# Nanobody substitutions against a Planctomycetota carrier domain-containing protein

Target sequence: MSNQVIDASTILSWLQNRISQELGCTVDEVDFDQPLDLLGLDSVSLLWIAGELAEWLKIEITTSMVFEDTSLPVLSQKTYALYVASNSAT

Starting nanobody, numbered sequentially like the target: QVQLQESGGGLVQAGGSLRLSCAGSGRTLNDYDVAWFRQAPGKEREFVSSIAMSDGSTVYRDSVKGRFTIARDNAANAVYLQMNSLKPEDTAVYYCAALGLEIIRIYWGQGTQVTVSS

Predicted structure:
Amino acid sequence: MSNQVIDASTILSWLQNRISQELGCTVDEVDFDQPLDLLGLDSVSLLWIAGELAEWLKIEITTSMVFEDTSLPVLSQKTYALYVASNSAT
Amino acid sequence: QVQLQESGGGLVQAGGSLRLSCAGSGRTLNDYDVAWFRQAPGKEREFVSSIAMSDGSTVYRDSVKGRFTIARDNAANAVYLQMNSLKPEDTAVYYCAALGLEIIRIYWGQGTQVTVSS
């Protein structure tokens, strides 16, 4: 059992590492400031990664959140906001 | 609601082969993207391979390319992972997973142990 603090930068780091693993490269080989669709990751792989993220944070992620004009920093902020909202409701 | 049951795990010597099966019930697996993940003791769960619902396209983690093959069998409502040239580093619990897409959600099987001895 781990009581790790999750913030937007923790989510971003997780996504960067996970996507780098999918692409078969290191995190410093990818320009994560690009839009998600320019990272070279196919849409099916991105959906699986979004599923893993939703499960980790215990939030609902829709396909539109993943495919709307977004980048990794933007996605991390959106999912962090959902994460905070679900925790403050308890 | 889809339910998944893995089978086919076991103990095998390095260089050997195993075929894992993922049987679906409650829903047809044709309606889902399906993937295999694995988790070694003390490690995070990692993606192994997937097969897409839409066009049957496959993705493989680099360390298993050329050794593992994922395939869908619609008549059996099943997905298989053929694992050849097994290595000790492949030792893990292997999980079948189905991806729901309107609200993104992963449905997990219970896992099957694969142990590769040298």

All structures and effects here are computed, by comparing predicted interfaces, rather than measured.

## A to V at position 98, I to K at position 106

With V98 and K106, predicted binding deteriorates sharply relative to the parent sequence (the best design so far, here the starting one). In the nanobody's CDR3, A98 grazes target W48, while I106 packs against target W48, G51 and E52. The mutant cannot be docked reliably, and the substitutions' effects cannot be separated.

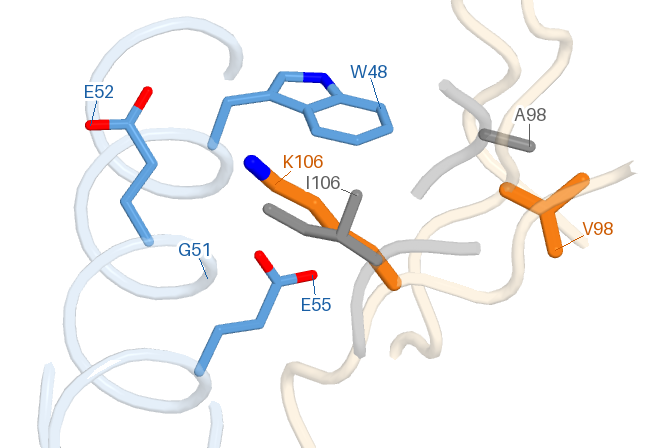
V98 and K106 near target W48, G51, E52 and E55, with old side chains gray, new ones orange and target residues blue. Each close-up shows one of several predicted models, with close polar atoms joined by dashes; only those that persist from model to model count as bonds in the text.

## L to Y at position 99, I to R at position 106

Between the parent sequence and the Y99/R106 mutant, the parent is predicted to bind far better. CDR3 residue L99 rests on target L47 and W48, so both substitutions put larger, more polar groups on a hydrophobic patch. That may be why no convincing complex emerges.

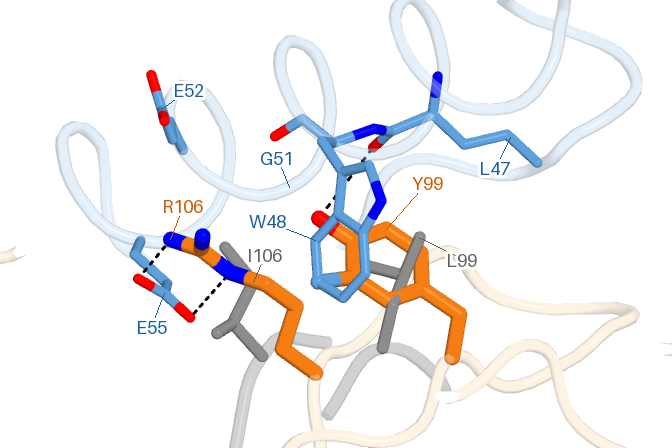
Y99 and R106 with target L47, W48, G51, E52 and E55.

## S to N at position 50, V to I at position 59

The modeled complex suggests that N50 with I59 tightens binding. In CDR2, S50 only brushes target W48 and V59 only brushes target D42. Both longer replacements pack against target V44, and the N50 amide hydrogen-bonds to W48. Either may supply the gain, and both enter the parent sequence.

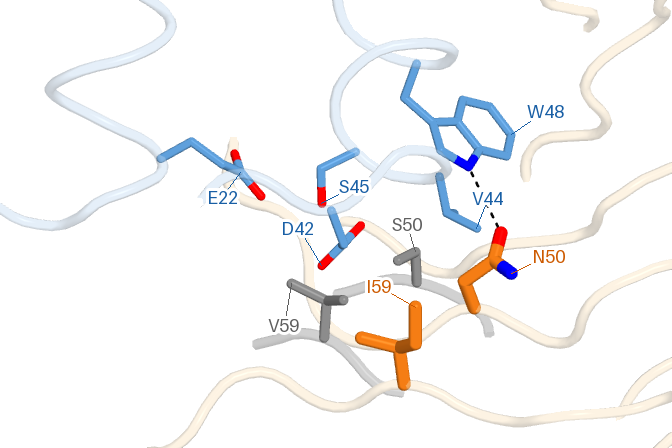
N50 and I59 with target D42, V44, S45 and W48.

## L to E at position 101

The E101 mutant underperforms the parent sequence in the prediction. L101 in CDR3 packs against target L47, whereas glutamate has a backbone hydrogen bond to target T63 instead. That bond apparently cannot offset trading a hydrophobic contact for a charge.

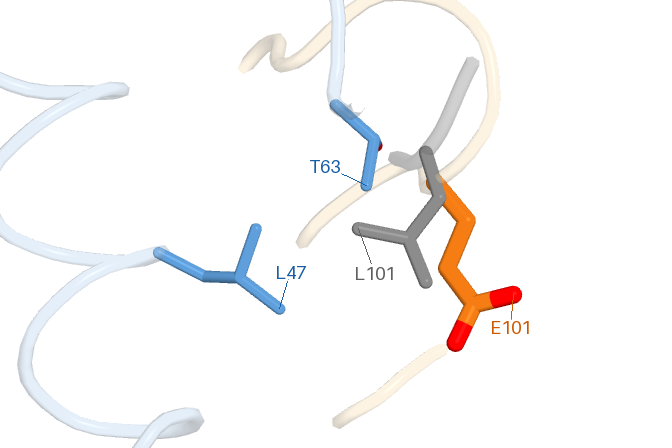
E101 with target L47 and T63.

## R to F at position 105

With F105, predicted binding falls steeply. Neither arginine nor phenylalanine holds a steady target contact from this CDR3 position, yet the mutant docks differently. Direct contacts do not explain the loss.

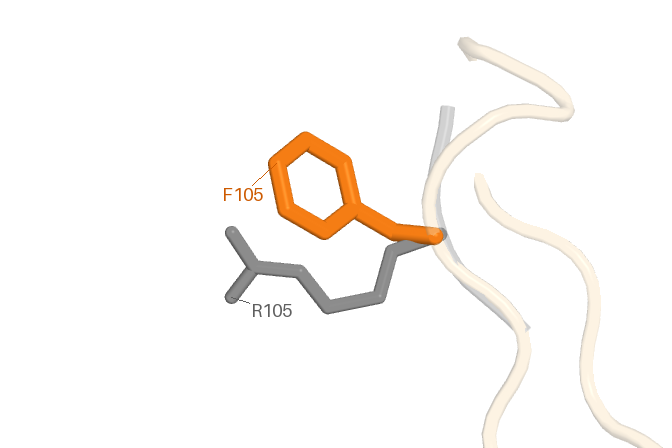
R to F at position 105, with the old binder laid onto the new pose and no target residue close enough to draw.

## I to L at position 104

Of the parent sequence and the L104 mutant, the mutant is the better predicted binder. I104 in CDR3 packs against target L47, A50, I61, T62 and T63, with a backbone-to-backbone hydrogen bond to I61. Leucine keeps all but the T63 contact, while nanobody L101 gains a backbone hydrogen bond to T63. Moving the side-chain branch outward may help the loop settle. L104 is carried forward.

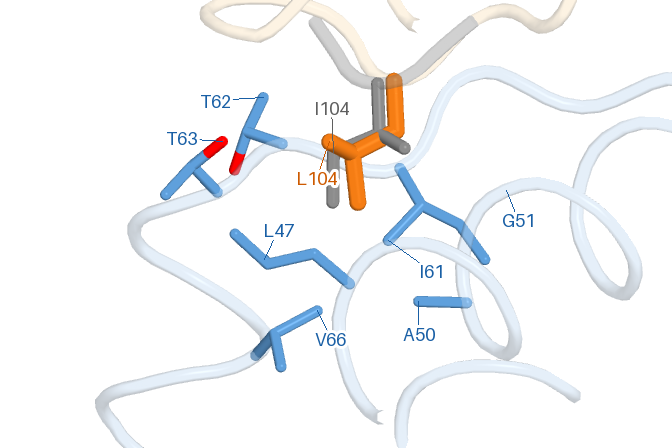
L104 with target L47, A50, I61, T62 and T63.

## A to D at position 97, L to R at position 99

Modeling suggests that D97 with R99 greatly loosens binding. Both original CDR3 residues pack against target W48, and L99 also meets target L47. The mutant has no dependable pose, plausibly because burying charges against those nonpolar surfaces means stripping away their water.

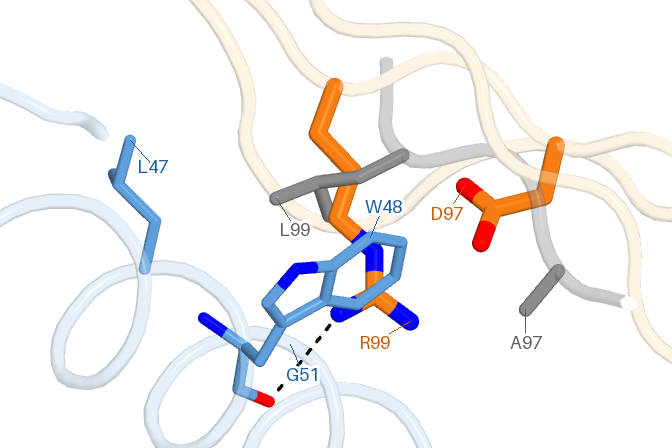
D97 and R99 with target L47, W48 and G51.

## A to P at position 35, A to D at position 97

The P35/D97 mutant is predicted to fall far short of the parent sequence. A35 in CDR1 and A97 both lie against target W48, and the mutant finds no reliable placement. Proline could distort the strand and aspartate adds a charge beside the ring, but neither is tested alone.

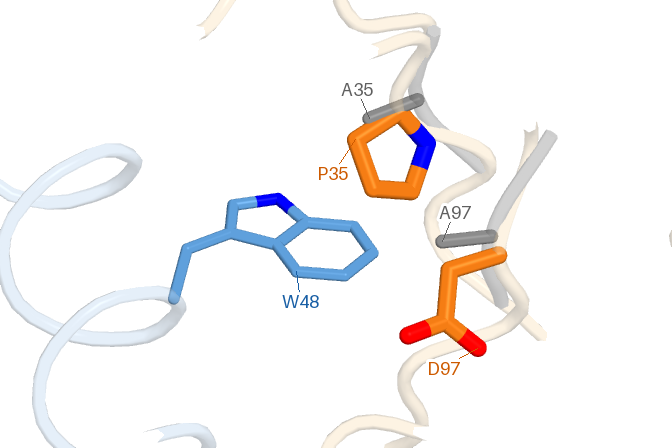
P35 and D97 with target W48, the mutant laid onto the earlier design's pose.

## I to V at position 103

With V103, predicted binding is essentially unchanged. Both side chains pack against target E60 from CDR3, so isoleucine's extra carbon seems to add little. The parent sequence keeps I103.

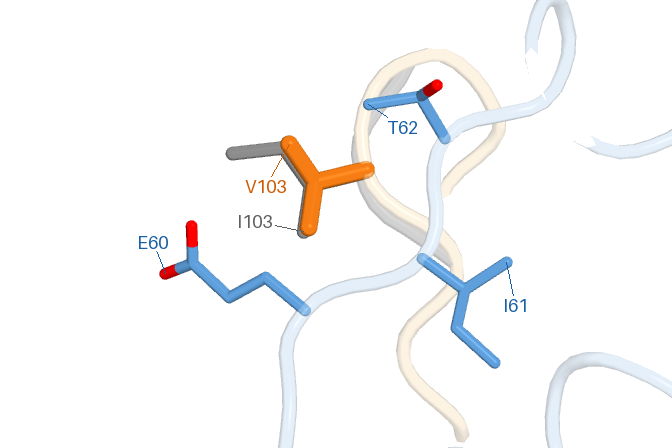
V103 with target E60, I61 and T62.

## A to W at position 98

Between the parent sequence and the W98 mutant, the prediction favors the parent. Tryptophan only skims target W48, as alanine does. Its bulk buys no extra packing and may disturb the base of CDR3.

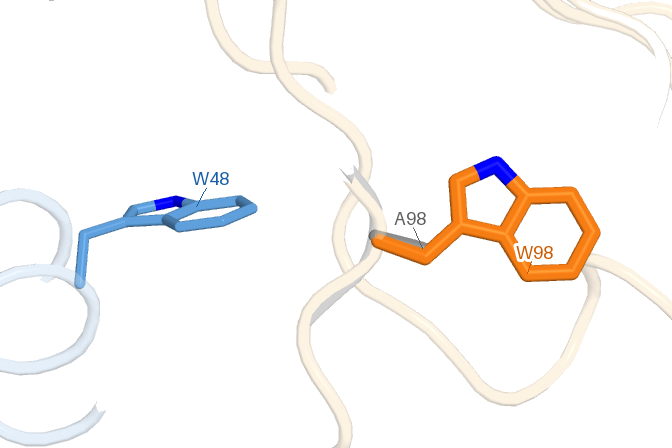
W98 with target W48.

## I to T at position 106

The modeled complex suggests that T106 weakens binding substantially. Threonine still meets target W48 and G51 but loses isoleucine's contact with target E52, and nanobody framework residue W108 loses its hydrogen bond to target E55. A shorter, more polar side chain seems to cover this helix poorly.

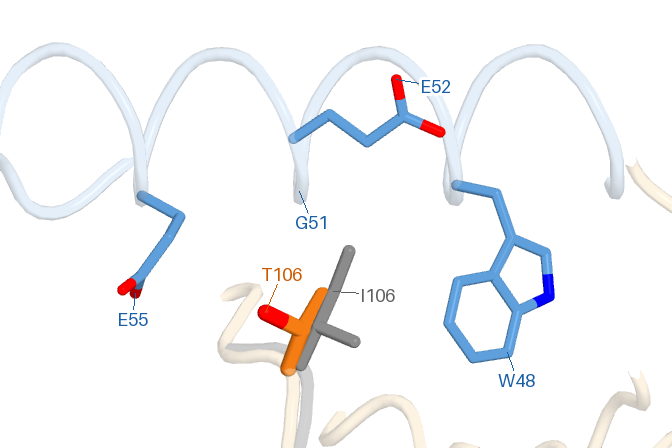
T106 with target W48, G51, E52 and E55.

## A to R at position 98

The R98 mutant badly underperforms the parent sequence in the prediction. Alanine's light touch on target W48 gives way to a complex that cannot be modeled with confidence. Together with W98, this suggests the position needs to stay small despite contributing little contact.

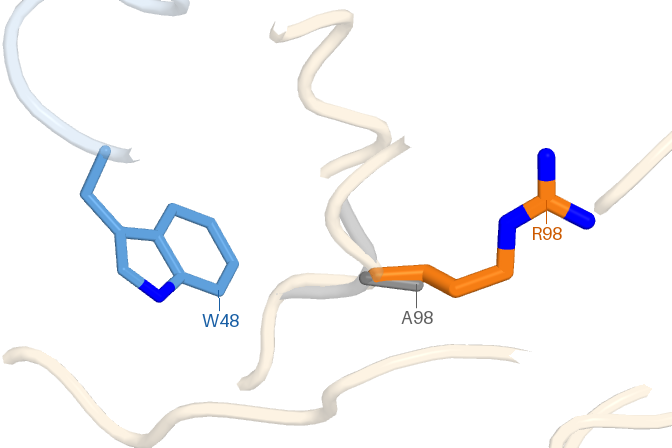
R98 with target W48, the mutant laid onto the earlier design's pose.

## I to K at position 106

With K106 alone, predicted binding deteriorates sharply. Lysine retains the contacts with target W48, G51 and E52 and even adds a salt bridge to target E55, so lost contacts are not the explanation. As with threonine, the site may miss isoleucine's branched hydrophobic bulk, and an exposed salt bridge is often worth little.

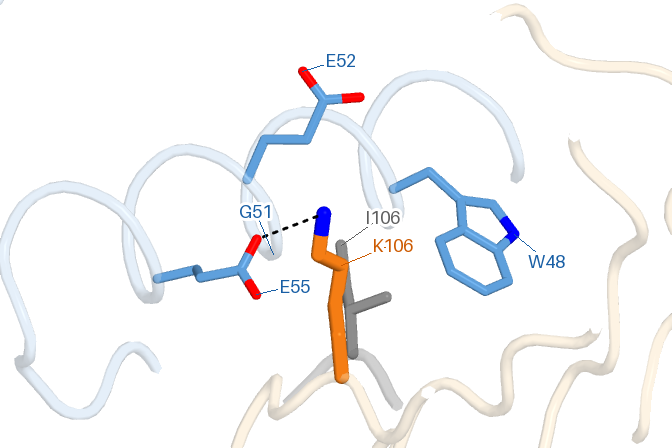
K106 with target W48, G51, E52 and E55.

## A to L at position 35, I to V at position 106

Of the parent sequence and the L35/V106 mutant, the parent is by far the better predicted binder. Both original residues pack against target W48, and the mutant yields no trustworthy pose. Leucine may crowd the ring or valine may leave a gap, so staying hydrophobic is apparently not enough.

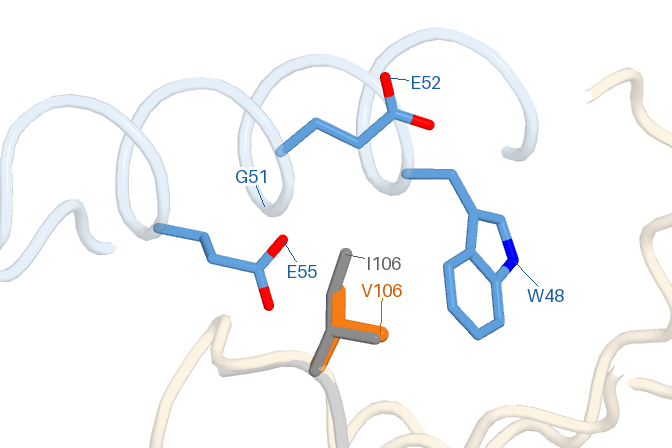
V106 with target W48, G51, E52 and E55, the mutant laid onto the earlier design's pose.

## I to Y at position 59, A to L at position 98

Modeling suggests that Y59 with L98 loosens binding. Tyrosine gives up isoleucine's packing on target V44 and merely grazes target D42. L98, like alanine, makes only marginal contact with target W48. Lost packing at 59 and added bulk at 98 could each contribute.

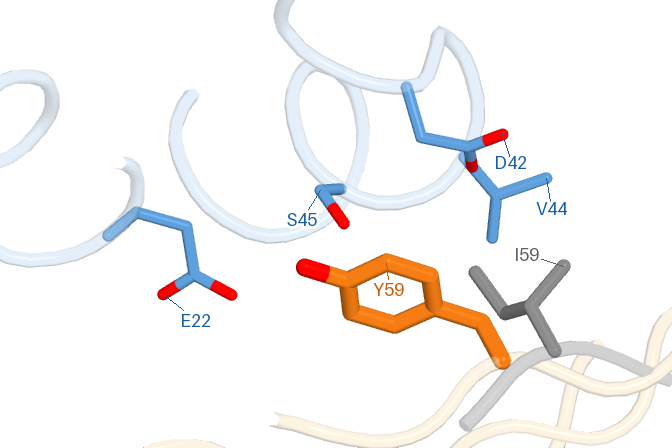
Y59 with target E22, D42, V44 and S45.

## N to L at position 50, L to G at position 101

The L50/G101 mutant is predicted to trail the parent sequence by a wide margin. N50's packing on target V44 and hydrogen bond to target W48 vanish, as does position 101's backbone bond to target T63. The pose shifts, and nanobody I59 leaves V44. Leucine lacks the amide and glycine may slacken CDR3, so either could be responsible.

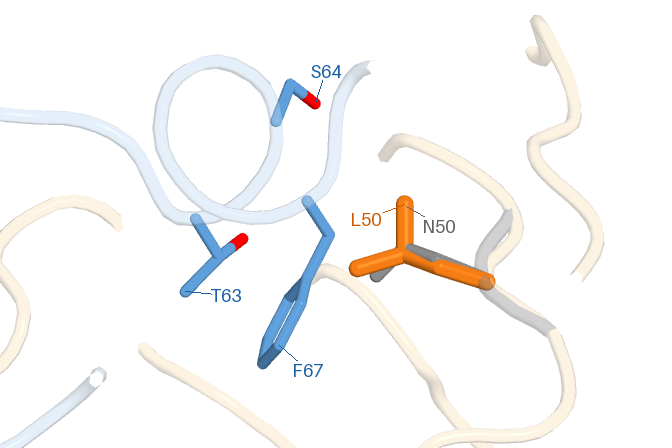
L50 with target T63, S64 and F67, the old binder laid onto the new pose.

## A to R at position 52, I to L at position 59

With R52 and L59, predicted binding improves. In CDR2, A52 has no steady contact, while arginine lightly touches target V44 and L47. L59 keeps isoleucine's packing on target V44 and adds target D42. Nanobody L104 also trades target A50 for T63. Broader CDR2 coverage may explain the gain, though neither substitution is isolated. Both join the parent sequence.

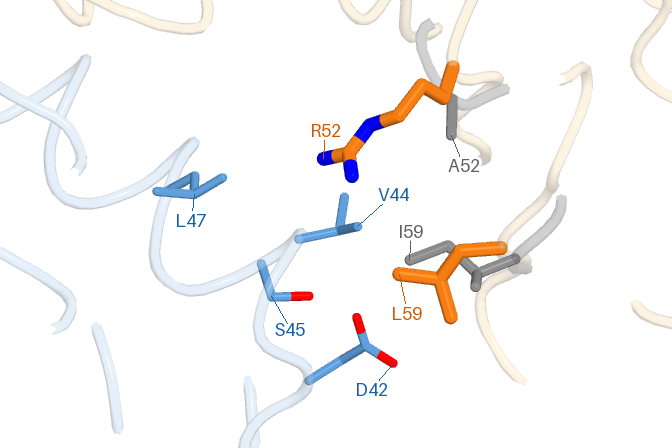
R52 and L59 with target D42, V44, S45 and L47.

## A to R at position 35, L to A at position 99

Between the parent sequence and the R35/A99 mutant, the prediction strongly favors the parent. Both positions still meet target W48, but A99 no longer reaches target L47, and nanobody L59 loses target D42. Thinner hydrophobic packing and a bulky charge beside W48 are both plausible causes.

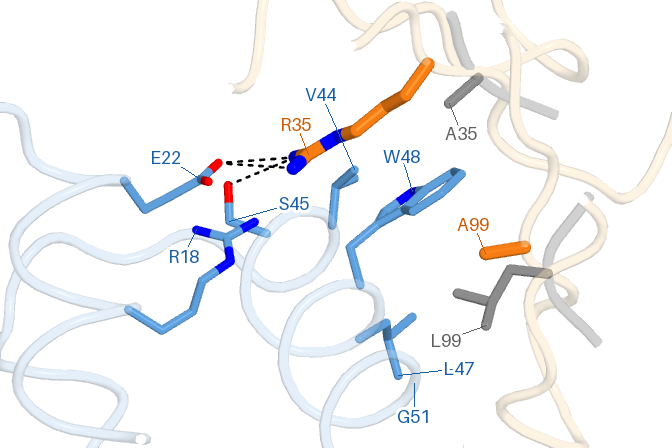
R35 and A99 with target V44, L47, W48 and G51.

## The resulting design and what the target favors

The best design carries N50, R52, L59 and L104. It has a confidently modeled interface and is predicted to bind far better than the starting nanobody.

Final sequence: QVQLQESGGGLVQAGGSLRLSCAGSGRTLNDYDVAWFRQAPGKEREFVSNIRMSDGSTLYRDSVKGRFTIARDNAANAVYLQMNSLKPEDTAVYYCAALGLEILRIYWGQGTQVTVSS

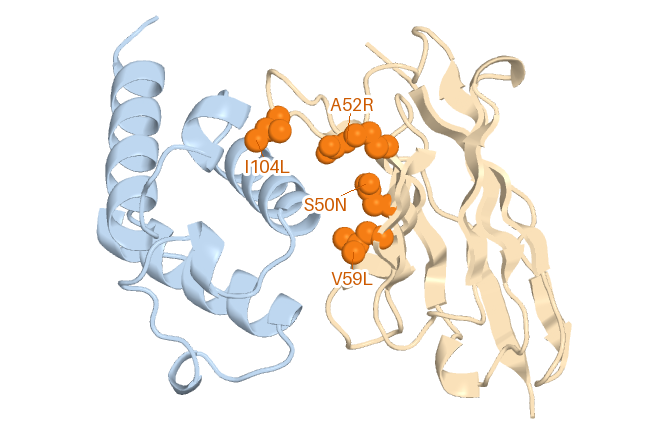
The final complex, with the target pale blue, the nanobody pale orange and side chains that differ from the start as orange spheres.

The predictions favor a close, nonpolar fit around target W48, supplied by nanobody A35, framework F37, A97, L99 and I106. They favor small residues at 35, 97 and 98, leucine at 99 and isoleucine at 106, although 35, 97 and 99 are only ever changed in pairs.

On one side, CDR2 does best with an amide at 50, hydrogen-bonding to target W48, and leucine at 59, covering target D42 and V44, accompanied by R52. On the other, CDR3 follows target E60 to T63. Leucine is favored at 101 and 104, and either isoleucine or valine serves at 103. Backbone hydrogen bonds link nanobody L104 to target I61, and nanobody L101 and E102 to target T63. In the final model, nanobody R105 forms a salt bridge with target E60 and nanobody W108 hydrogen-bonds to target E55, so both look worth keeping.

The predictions argue against charge or extra bulk around target W48, a polar residue at 106 even when it gains a salt bridge, and glutamate at 101. They favor modest refinements at the edges of an intact hydrophobic center.